User: The target is a DUF2249 domain-containing protein from Actinomycetes, possibly just one domain of it, and the binder is a nanobody.

Target sequence: MKNLSILRRNTVMSLPISEKKGGCGCGHHNETPTLDARDLSPAIRHGAILGAIGQLQSGSSMDLIAPHNPLPLLEQVYELFGASVEITYVSEDPWTLNFAKS

Starting nanobody: QVQLQESGGGLVQAGGSLRLSCAASGNIDDILRMGWYRQAPGKEREFVASISHDGSTKYADSVKGRFTISRDNAKNTVYLQMNSLKPEDTAVYYCAVRVVRRSSRSPVGEYWGQGTQVTVSS

Computed backbone of the complex, before any changes:
């Protein structure tokens, strides 16, 4: 009657977000947190991206991978956060941008 | 750099029409929004109209139904058709653009024209 499914129900699967790995916190970081929006449903993509940017702590940053040059998003970030979020184009294939919270 | 060339201002009688133009040139990768602001003597600069990259428009309440904003993407030019002009429309009109310059340290920026005078006589 009971089987492995009980043990699996809670792990059906929070999707982990990539995080910095440093161990010491000395500023020697191996990676920047990355949100790949190409994996997100269009219905939630915009809100998920803005939510992630909005939750950045001062001095932190994140990368976004987008399916297209995200011009509508950039205008929203500019209007919502102004100078508190610095935008940088990292690459264009795939479209990759960095958002840094001051 | 980004340069803005404004034209089309002048003197017109109340009830008349003018068409303003603003051409953006220079090192521009994308235009997010183009628009018009105005400043009358003794007043603060106020929003008039804007048009976004997707063609969506916004207008100040004071100009709705009288002014029409449009753009020509091939020329990076925004237009403001001003009809049924009133003496209270008298102001210096400024073109403003919000652009992306992908290689810039701060890639989203705003640029302003020098302004063009519109005078509406009674």
């Amino acid at each position: 009657m009971k089987n492995l499914s009980i043990l699996r129900r809670n792990t059906v699967m929070s999707l982990p977000i990539s995080e910095k790995k440093g161990g010491c916190g000395c500023g020697h970081h191996n990676e920047t947190p990355t949100l790949d929006a190409r994996d997100l449903s269009p219905a939630i993509r915009h809100g998920a991206i803005l939510g992630a940017i909005g939750q950045l702590q001062s001095g932190s940053s994140m990368d976004l991978i987008a399916p297209h040059n995200p011009l509508p998003l950039l205008e929203q970030v500019y209007e919502l956060f102004g100078a508190s979020v610095e935008i940088t184009y990292v690459s264009e294939d795939p479209w990759t941008l960095n958002f840094a919270k001051s | 750099q980004v340069q803005l060339q404004e034209s089309g201002g002048g003197l017109v009688q109340a009830g008349g029409s003018l068409r303003l133009s603003c051409a953006a040139s220079g090192n521009i990768d994308d235009i997010l929004r183009m628009g018009w602001y105005r400043q009358a003597p003794g007043k603060e600069r106020e929003f008039v109209a804007s048009i976004s990259h997707d063609g969506s428009t916004k207008y100040a309440d004071s100009v709705k139904g009288r002014f029409t904003i449009s753009r020509d993407n091939a020329k990076n030019t925004v237009y403001l058709q001003m009809n049924s002009l009133k003496p209270e429309d008298t102001a210096v009109y400024y073109c403003a653009v919000r652009v992306v310059r992908r290689s810039s340290r701060s890639p989203v920026g705003e640029y302003w024209g020098q302004g063009t005078q519109v005078t509406v006589s009674s």

Where do they meet?

Model: Every structure and binding outcome here comes from computation, not experiment. Numbering is sequential along each chain, not by an antibody scheme.

The target site includes a helical face carrying Leu71, Pro72, Leu74, Glu75, Tyr78 and Glu79, a strand from Glu86 to Tyr89, and loop residues Asn69, Glu92 and Trp95. It mixes acidic groups with nonpolar surface. The binder's CDR1 and CDR2 loops sit by the helix, while CDR3 spans helix and strand.

User: Trial 1 makes the binder replacements p.Leu32Gln, p.Arg98Asn and p.Arg102Lys. What happens?

Model: The variant is predicted to bind far worse than the start, which remains the current lead. Originally, Leu32 rests on target Leu71 and Glu75, Arg98 forms salt bridges with target Glu75 and Glu79, and Arg102 pairs with target Glu92. The variant cannot be placed reliably, so lost charge pairing and nonpolar contact are only possible causes.

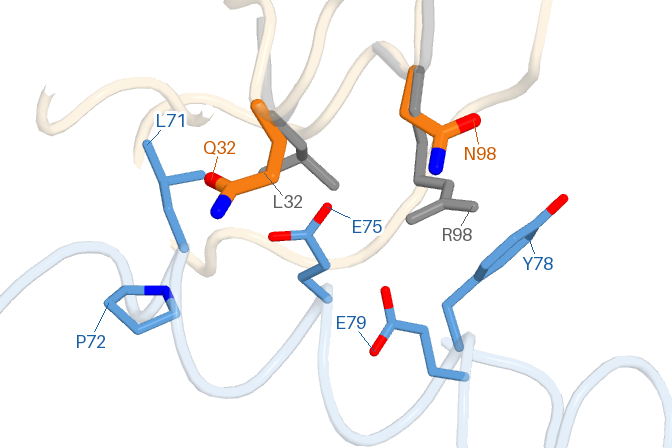
Replacements p.Arg98Asn and p.Leu32Gln are laid onto the earlier pose near target Leu71, Glu75 and Glu79, with old side chains gray, new ones orange and target residues blue. Only one of the repeated predictions is pictured each time, with dashes for its possible hydrogen bonds; the discussion ignores those that don't recur across predictions.

User: What about p.Leu32Ile and p.Ser106Asn in trial 2?

Model: This pair ranks higher and becomes the current lead. Ile32 touches target Leu71 and Glu75, as leucine does. Asn106 grazes target Glu86, where serine has no lasting contact, and binder Arg105 gains a salt bridge to that glutamate. Closer engagement of the strand may help, though neither replacement is isolated.

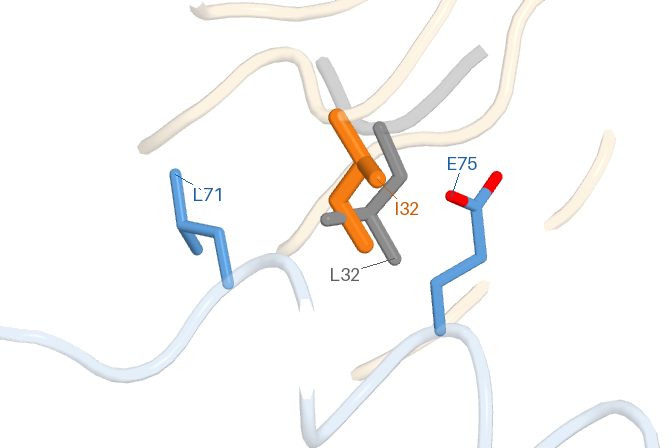
Replacement p.Leu32Ile is shown beside target Leu71 and Glu75.

User: How does trial 3 fare, with p.Asp30Met and p.Arg33Asn?

Model: It underperforms in silico by a wide margin. Met30 keeps contact with target Leu71 but lacks aspartate's hydrogen bond to target Asn69, and Asn33 turns a salt bridge to target Glu75 into a hydrogen bond. Farther off, binder Arg102 stops packing against target Glu92 and Trp95. These losses may add up.

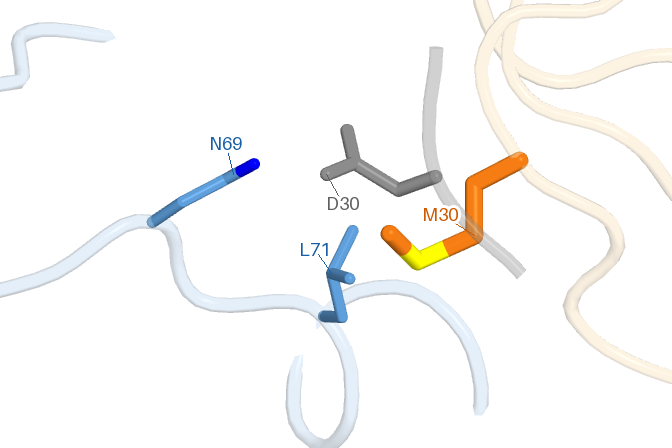
Replacement p.Asp30Met appears with target Asn69 and Leu71.

User: Trial 4 combines p.Asp30Gly, p.Arg98Ser and p.Pro107Ser. What is predicted?

Model: It is much less likely to bind, by the model, and has no dependable pose. It removes side chains that touch target Asn69, the helix glutamates, and Ile87 and Tyr89 on the strand. Both variants lacking Arg98 fall sharply, suggesting that its positive charge suits the acidic helix, although each carries other replacements.

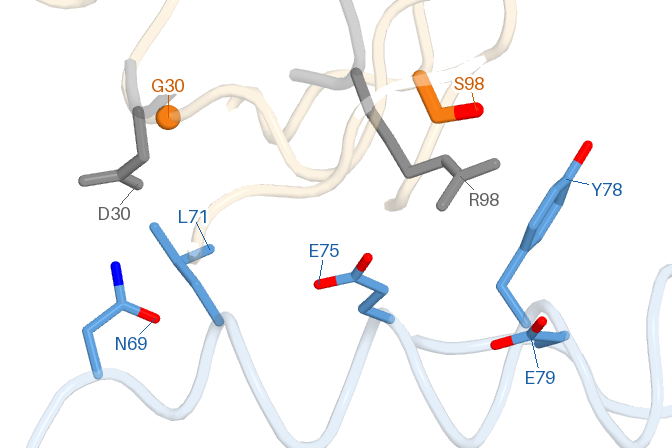
Replacements p.Arg98Ser and p.Asp30Gly are shown with target Asn69, Glu75, Tyr78 and Glu79.

User: And trial 5, p.Pro107Ala with p.Gly109Arg?

Model: It is predicted to bind better, and both replacements join the current lead. Pro107 lies against target Ile87 and Tyr89. Ala107 keeps the tyrosine contact and forms a backbone-to-backbone hydrogen bond with Ile87. Alanine has the amide hydrogen that proline lacks, which plausibly helps the loop pair with the strand. Binder Asn106 and Val108 also settle against target Glu86 and Ile87, respectively. Position 109 makes no consistent contact either way.

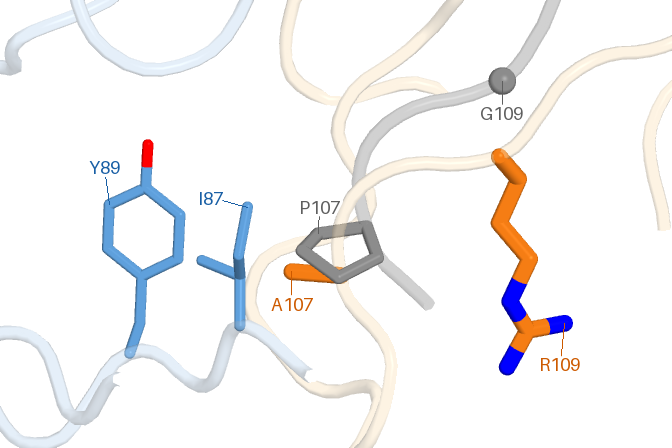
Replacements p.Pro107Ala and p.Gly109Arg appear with target Ile87 and Tyr89.

User: What do p.Asp30Tyr and p.Ser104Asn do in trial 6?

Model: The design ranks lower. Tyr30 preserves the hydrogen bond to target Asn69 and the contact with Leu71, while position 104 still only skims the strand. These contacts don't explain the drop, though binder Arg102 losing touch with target Trp95 might contribute.

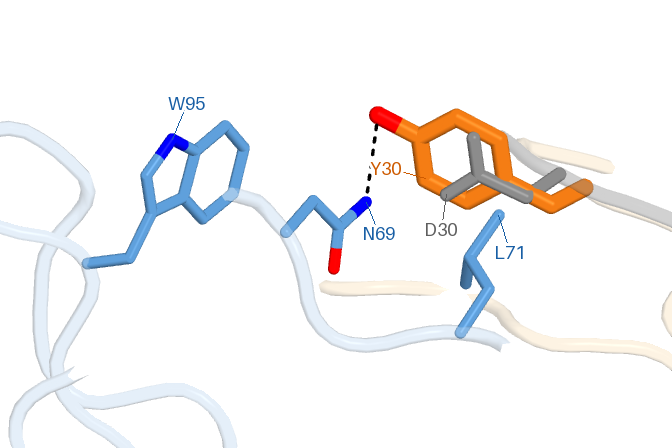
Replacement p.Asp30Tyr is drawn with target Asn69, Leu71 and Trp95.

User: Trial 7 brings p.His53Leu and p.Ala107Leu. How does it compare?

Model: It ranks far lower than the current lead. Leu53 has less contact with target Leu71 than histidine does. Leu107 lies against target Ile87, Thr88 and Tyr89, but the backbone bond is gone. The binder shifts, losing contacts from Asp30, Val100 and Asn106. A larger side chain at 107 may keep the two backbones apart.

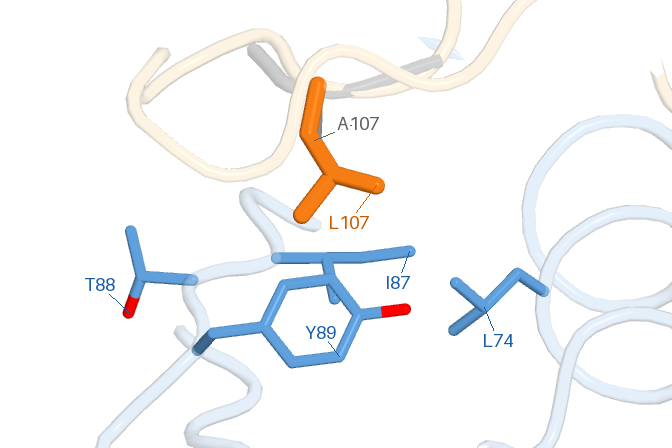
Replacement p.Ala107Leu is shown near target Ile87, Thr88 and Tyr89, with the old binder laid onto the new pose.

User: What follows from p.Arg33Asp and p.Arg105Leu in trial 8?

Model: The variant is predicted to bind worse. Asp33 puts a negative charge beside target Glu75 in place of a salt bridge, and the pose moves, plausibly through repulsion. Leu105 keeps the backbone hydrogen bond to target Thr88 but gives up contact with Glu86.

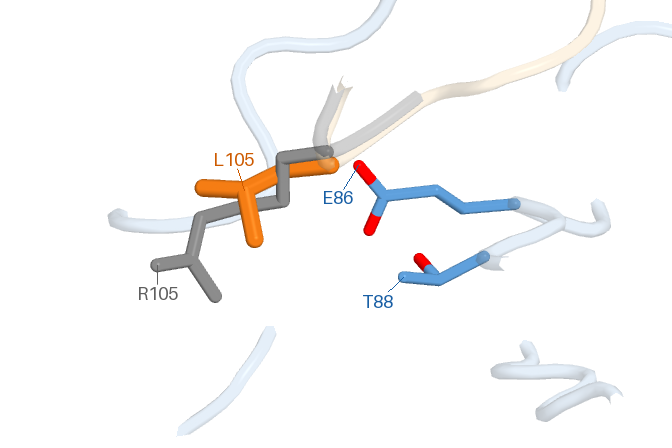
Replacement p.Arg105Leu appears beside target Glu86 and Thr88, with the old binder laid onto the new pose.

User: And p.Asp30Thr with p.Arg33Leu, in trial 9?

Model: That combination underperforms in silico. Thr30 loses the hydrogen bond to target Asn69 and only brushes Leu71. Leu33 touches target Glu75 without pairing charges. Binder Ser52 gains a hydrogen bond to that glutamate, apparently too little to offset the looser CDR1 contacts.

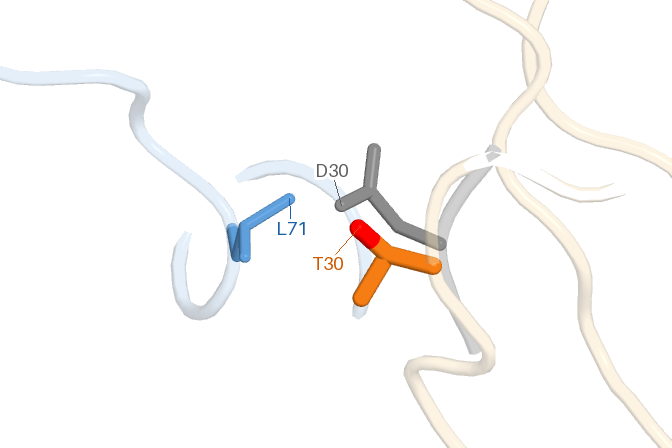
Replacement p.Asp30Thr is drawn near target Leu71, with the old binder laid onto the new pose.

User: Trial 10 has p.Arg33Lys and p.Arg105Ala. Where does it land?

Model: It ranks about level, so the current lead stays. Lys33 retains the salt bridge to target Glu75 and adds one to Glu79. Ala105 loses contact with target Glu86 yet still bonds to Thr88 through the backbone. The long side chain at 105 seems dispensable, unless the two effects cancel.

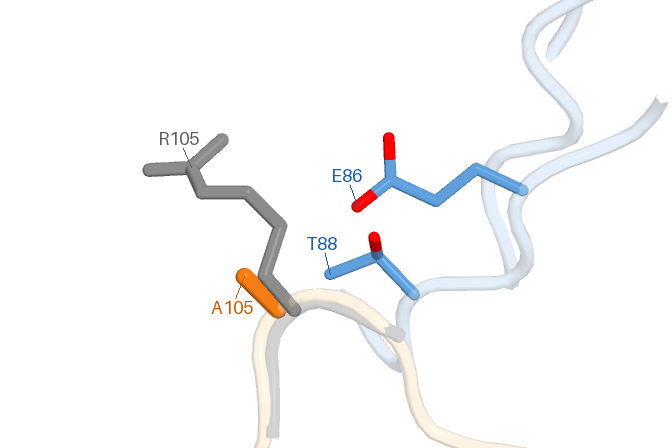
Replacement p.Arg105Ala is shown with target Glu86 and Thr88.

User: How about trial 11, with p.Ile32Leu, p.Asn106Ser and p.Ala107Leu?

Model: By the model, it is less likely to bind. Leu32 adds contact with target Leu71, but Ser106 lets go of target Glu86, and Leu107 again lacks the backbone bond to target Ile87. Both Leu107 variants also separate binder Val100 from target Tyr89, supporting the inference that bulk at 107 unsettles the loop.

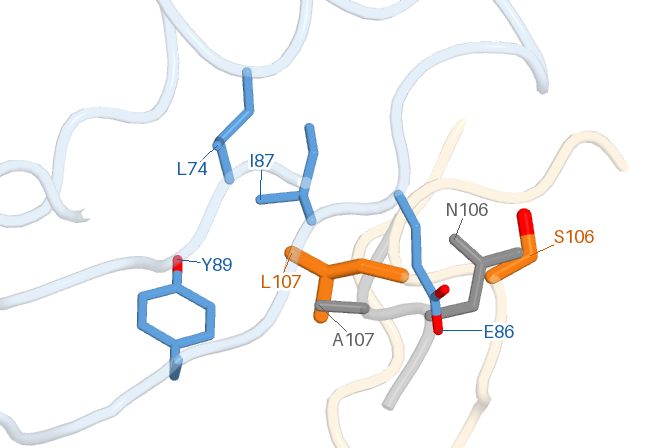
Replacements p.Ala107Leu and p.Asn106Ser appear with target Leu74, Glu86, Ile87 and Tyr89.

User: Trial 12 pairs p.Ile32Trp with p.Asn106Leu. What is the outcome?

Model: It is predicted to bind far worse. In the current lead, Ile32 meets target Glu75 and Asn106 meets target Glu86, but no trustworthy arrangement emerges for the variant. Tryptophan may be too large to sit against the helix, which remains a guess without a pose.

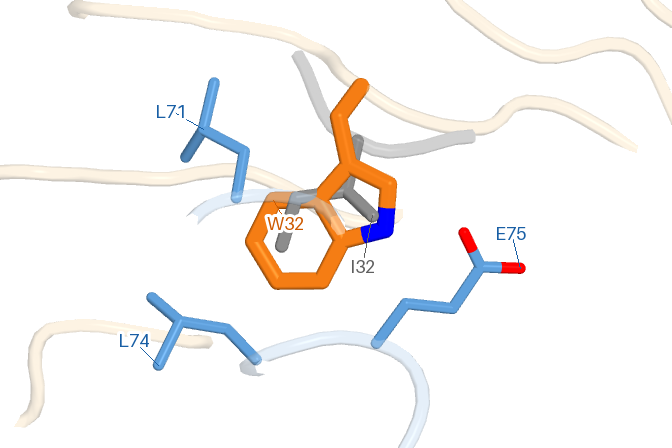
Replacement p.Ile32Trp is shown with target Leu71, Leu74 and Glu75.

User: What of p.Arg105Trp and p.Val108Met in trial 13?

Model: Together they rank lower. Trp105 loses both the backbone bond to target Thr88 and the contact with Glu86. Val108 touches target Leu74, Tyr78 and Ile87, linking helix and strand, whereas Met108 reaches only the two helix residues. Either replacement could loosen the hold on the strand.

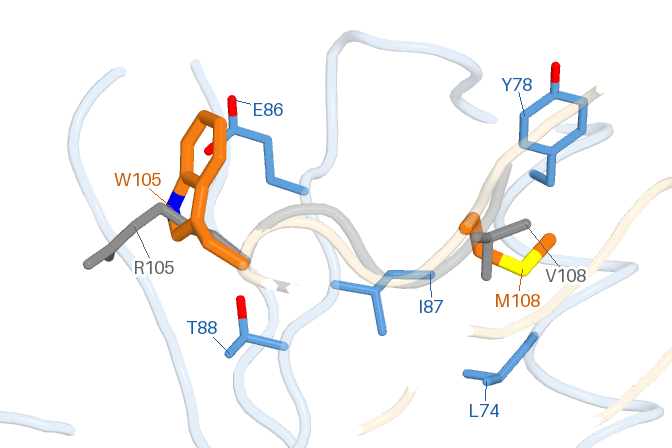
Replacements p.Val108Met and p.Arg105Trp are drawn with target Leu74, Tyr78, Ile87 and Thr88.

User: Trial 14 makes p.Arg33His, p.Asn106Arg and p.Glu110Tyr. How does that go?

Model: In silico, it underperforms the current lead. His33 trades a salt bridge for faint contact with target Glu75 and Glu79. Arg106 touches target Glu86, as asparagine does, but gains no salt bridge despite its charge. Position 110 remains marginal at target Tyr78, and binder Asp30 loses its bond to target Asn69. No single cause stands out.

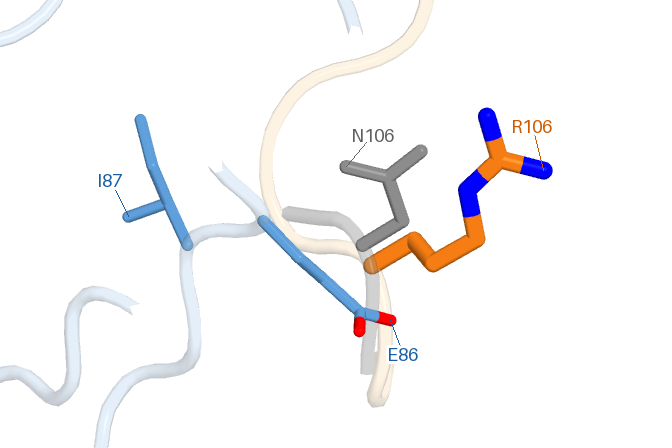
Replacement p.Asn106Arg appears beside target Glu86 and Ile87.

User: And trial 15, p.Asn106Gly plus p.Ala107Trp?

Model: This one ranks far lower, and the model cannot settle on a pose. The replaced residues normally hold target Glu86, Ile87 and Tyr89. Tryptophan may obstruct backbone pairing, consistent with the leucine variants at 107, while glycine could make the loop too flexible.

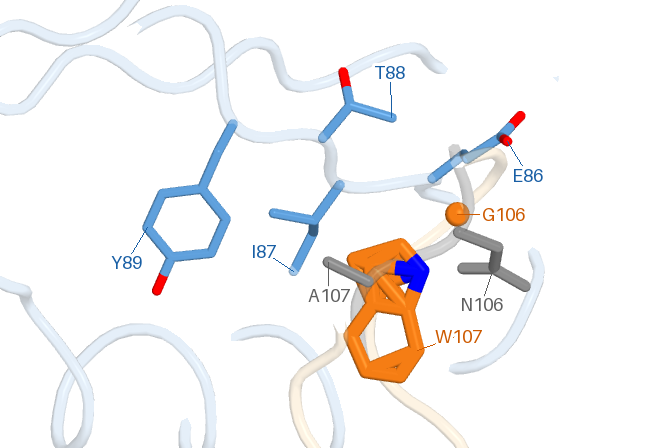
Replacements p.Ala107Trp and p.Asn106Gly are shown along target Glu86 to Tyr89.

User: What do p.Arg105Lys and p.Asn106Leu give in trial 16?

Model: They give a design predicted to bind worse. Lys105 keeps the backbone bond to target Thr88 but leaves Glu86, which binder residue 106 still touches. Leucine may be a poorer neighbour for a carboxylate than polar asparagine, though the small contact changes explain little.

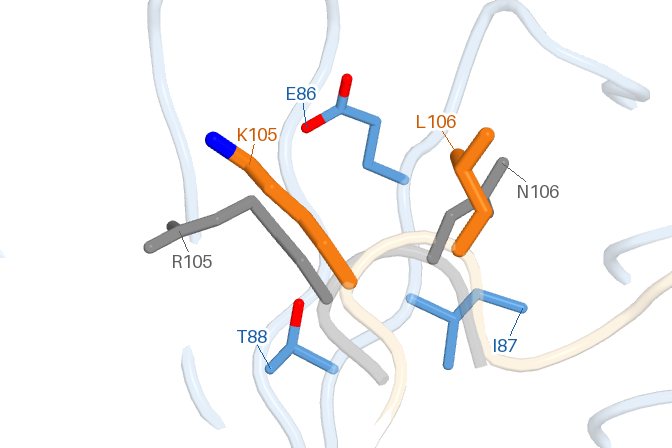
Replacements p.Arg105Lys and p.Asn106Leu appear with target Glu86, Ile87 and Thr88.

User: Trial 17 combines p.Arg33Leu, p.Ser104Glu and p.Arg105Tyr. What happens?

Model: It performs about the same in silico and is not carried forward. Leu33 gives up the salt bridge to target Glu75, and Glu104 hardly reaches target Thr88. Tyr105 loses the backbone bond to Thr88 but lies against it and hydrogen-bonds to target Glu86. New contacts may compensate: binder Ile32 meets target Leu71 and Leu74, and binder Asn106 pairs backbones with target Ile87.

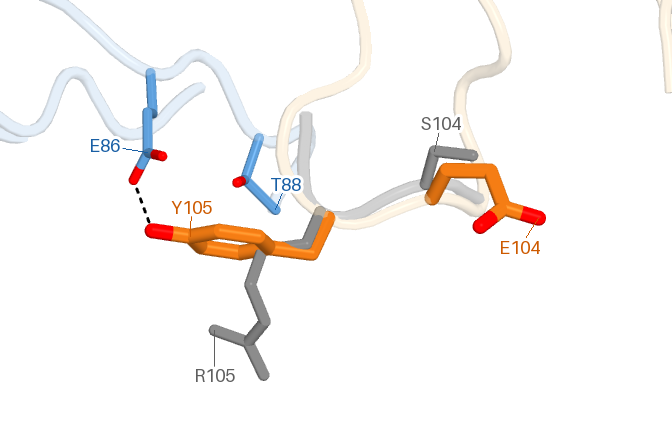
Replacements p.Arg105Tyr and p.Ser104Glu are drawn with target Glu86 and Thr88.

User: How does trial 18 fare, with p.Arg33Trp, p.Arg101Gln and p.Arg105Pro?

Model: It outperforms the current lead in silico and takes its place. Trp33 only grazes target Glu75 and binder Asp30 loses its bond to target Asn69, so neither that bond nor the Arg33 salt bridge appears essential. Binder Ser52 now bonds to Glu75, and Ile32 gains target Leu71 and Leu74. Pro105 leaves target Glu86 but keeps the backbone bond to Thr88, and its ring may stiffen the loop usefully. Position 101 has no stable contact before or after. Similar contact gains occur in lower-ranked trial 14, so the cause is uncertain.

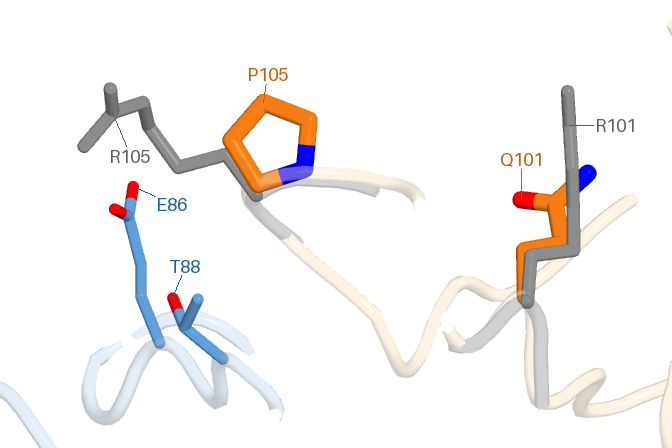
Replacements p.Arg105Pro and p.Arg101Gln are shown with target Glu86 and Thr88.

User: What about p.Ile32Leu, p.Trp33Arg and p.Arg109Gln in trial 19?

Model: Predicted binding is about unchanged, and the current lead stays. Leu32 keeps target Leu71 and Leu74 but leaves Glu75. Arg33 restores the salt bridge to that glutamate as binder Ser52 loses its bond there, and position 109 still has no regular partner. This hints that tryptophan alone does not account for the previous gain.

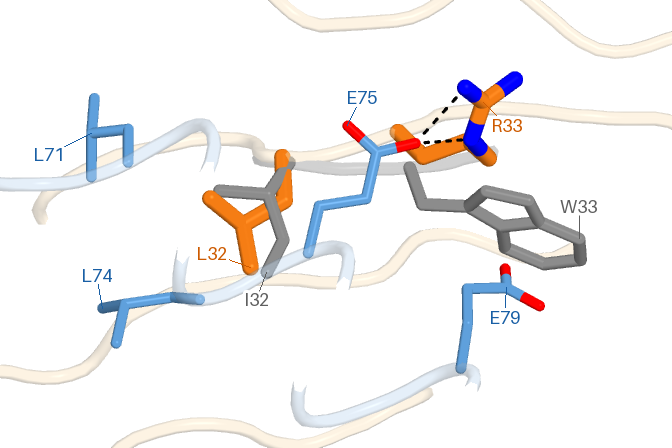
Replacements p.Ile32Leu and p.Trp33Arg appear with target Leu71, Leu74, Glu75 and Glu79.

User: Which design ranks highest overall?

Model: The trial 18 design does. It is predicted to bind far better than the start, with a confidently modelled interface. It carries p.Leu32Ile, p.Arg33Trp, p.Arg101Gln, p.Arg105Pro, p.Ser106Asn, p.Pro107Ala and p.Gly109Arg.

Its sequence: QVQLQESGGGLVQAGGSLRLSCAASGNIDDIIWMGWYRQAPGKEREFVASISHDGSTKYADSVKGRFTISRDNAKNTVYLQMNSLKPEDTAVYYCAVRVVQRSSPNAVREYWGQGTQVTVSS

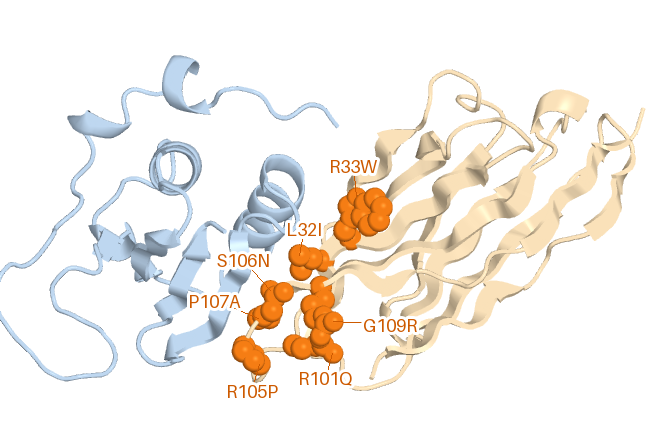
The whole final complex shows the target in pale blue and the binder in pale orange, with side chains that differ from the start as orange spheres.

User: What does this target want from a binder?

Model: The predictions favor a CDR3 that lies backbone to backbone with the target strand, although every trial mixes replacements, so individual preferences are inferred. That means small alanine at binder 107 to pair with target Ile87, polar asparagine at 106 beside target Glu86, and compact valine at 108 between helix and strand. Binder 105 tolerates several side chains, with proline in the top design bonding through its backbone to target Thr88.

Around this segment, the predictions favor keeping binder Arg98 at target Tyr78 and Glu79, binder Val100 at target Tyr89, and binder Arg102 at target Glu92 and Trp95. A medium aliphatic residue at binder 32 suits target Leu71 and Leu74. Target Glu75 accepts either a positive residue at binder 33 or hydrogen bonds from binder Ser52 and His53.

The predictions argue against bulk at binder 107, tryptophan or glutamine at 32, negative charge at 33 and removing Arg98. Binder Asp30 is also worth retaining, since every variant that replaces it ranks lower.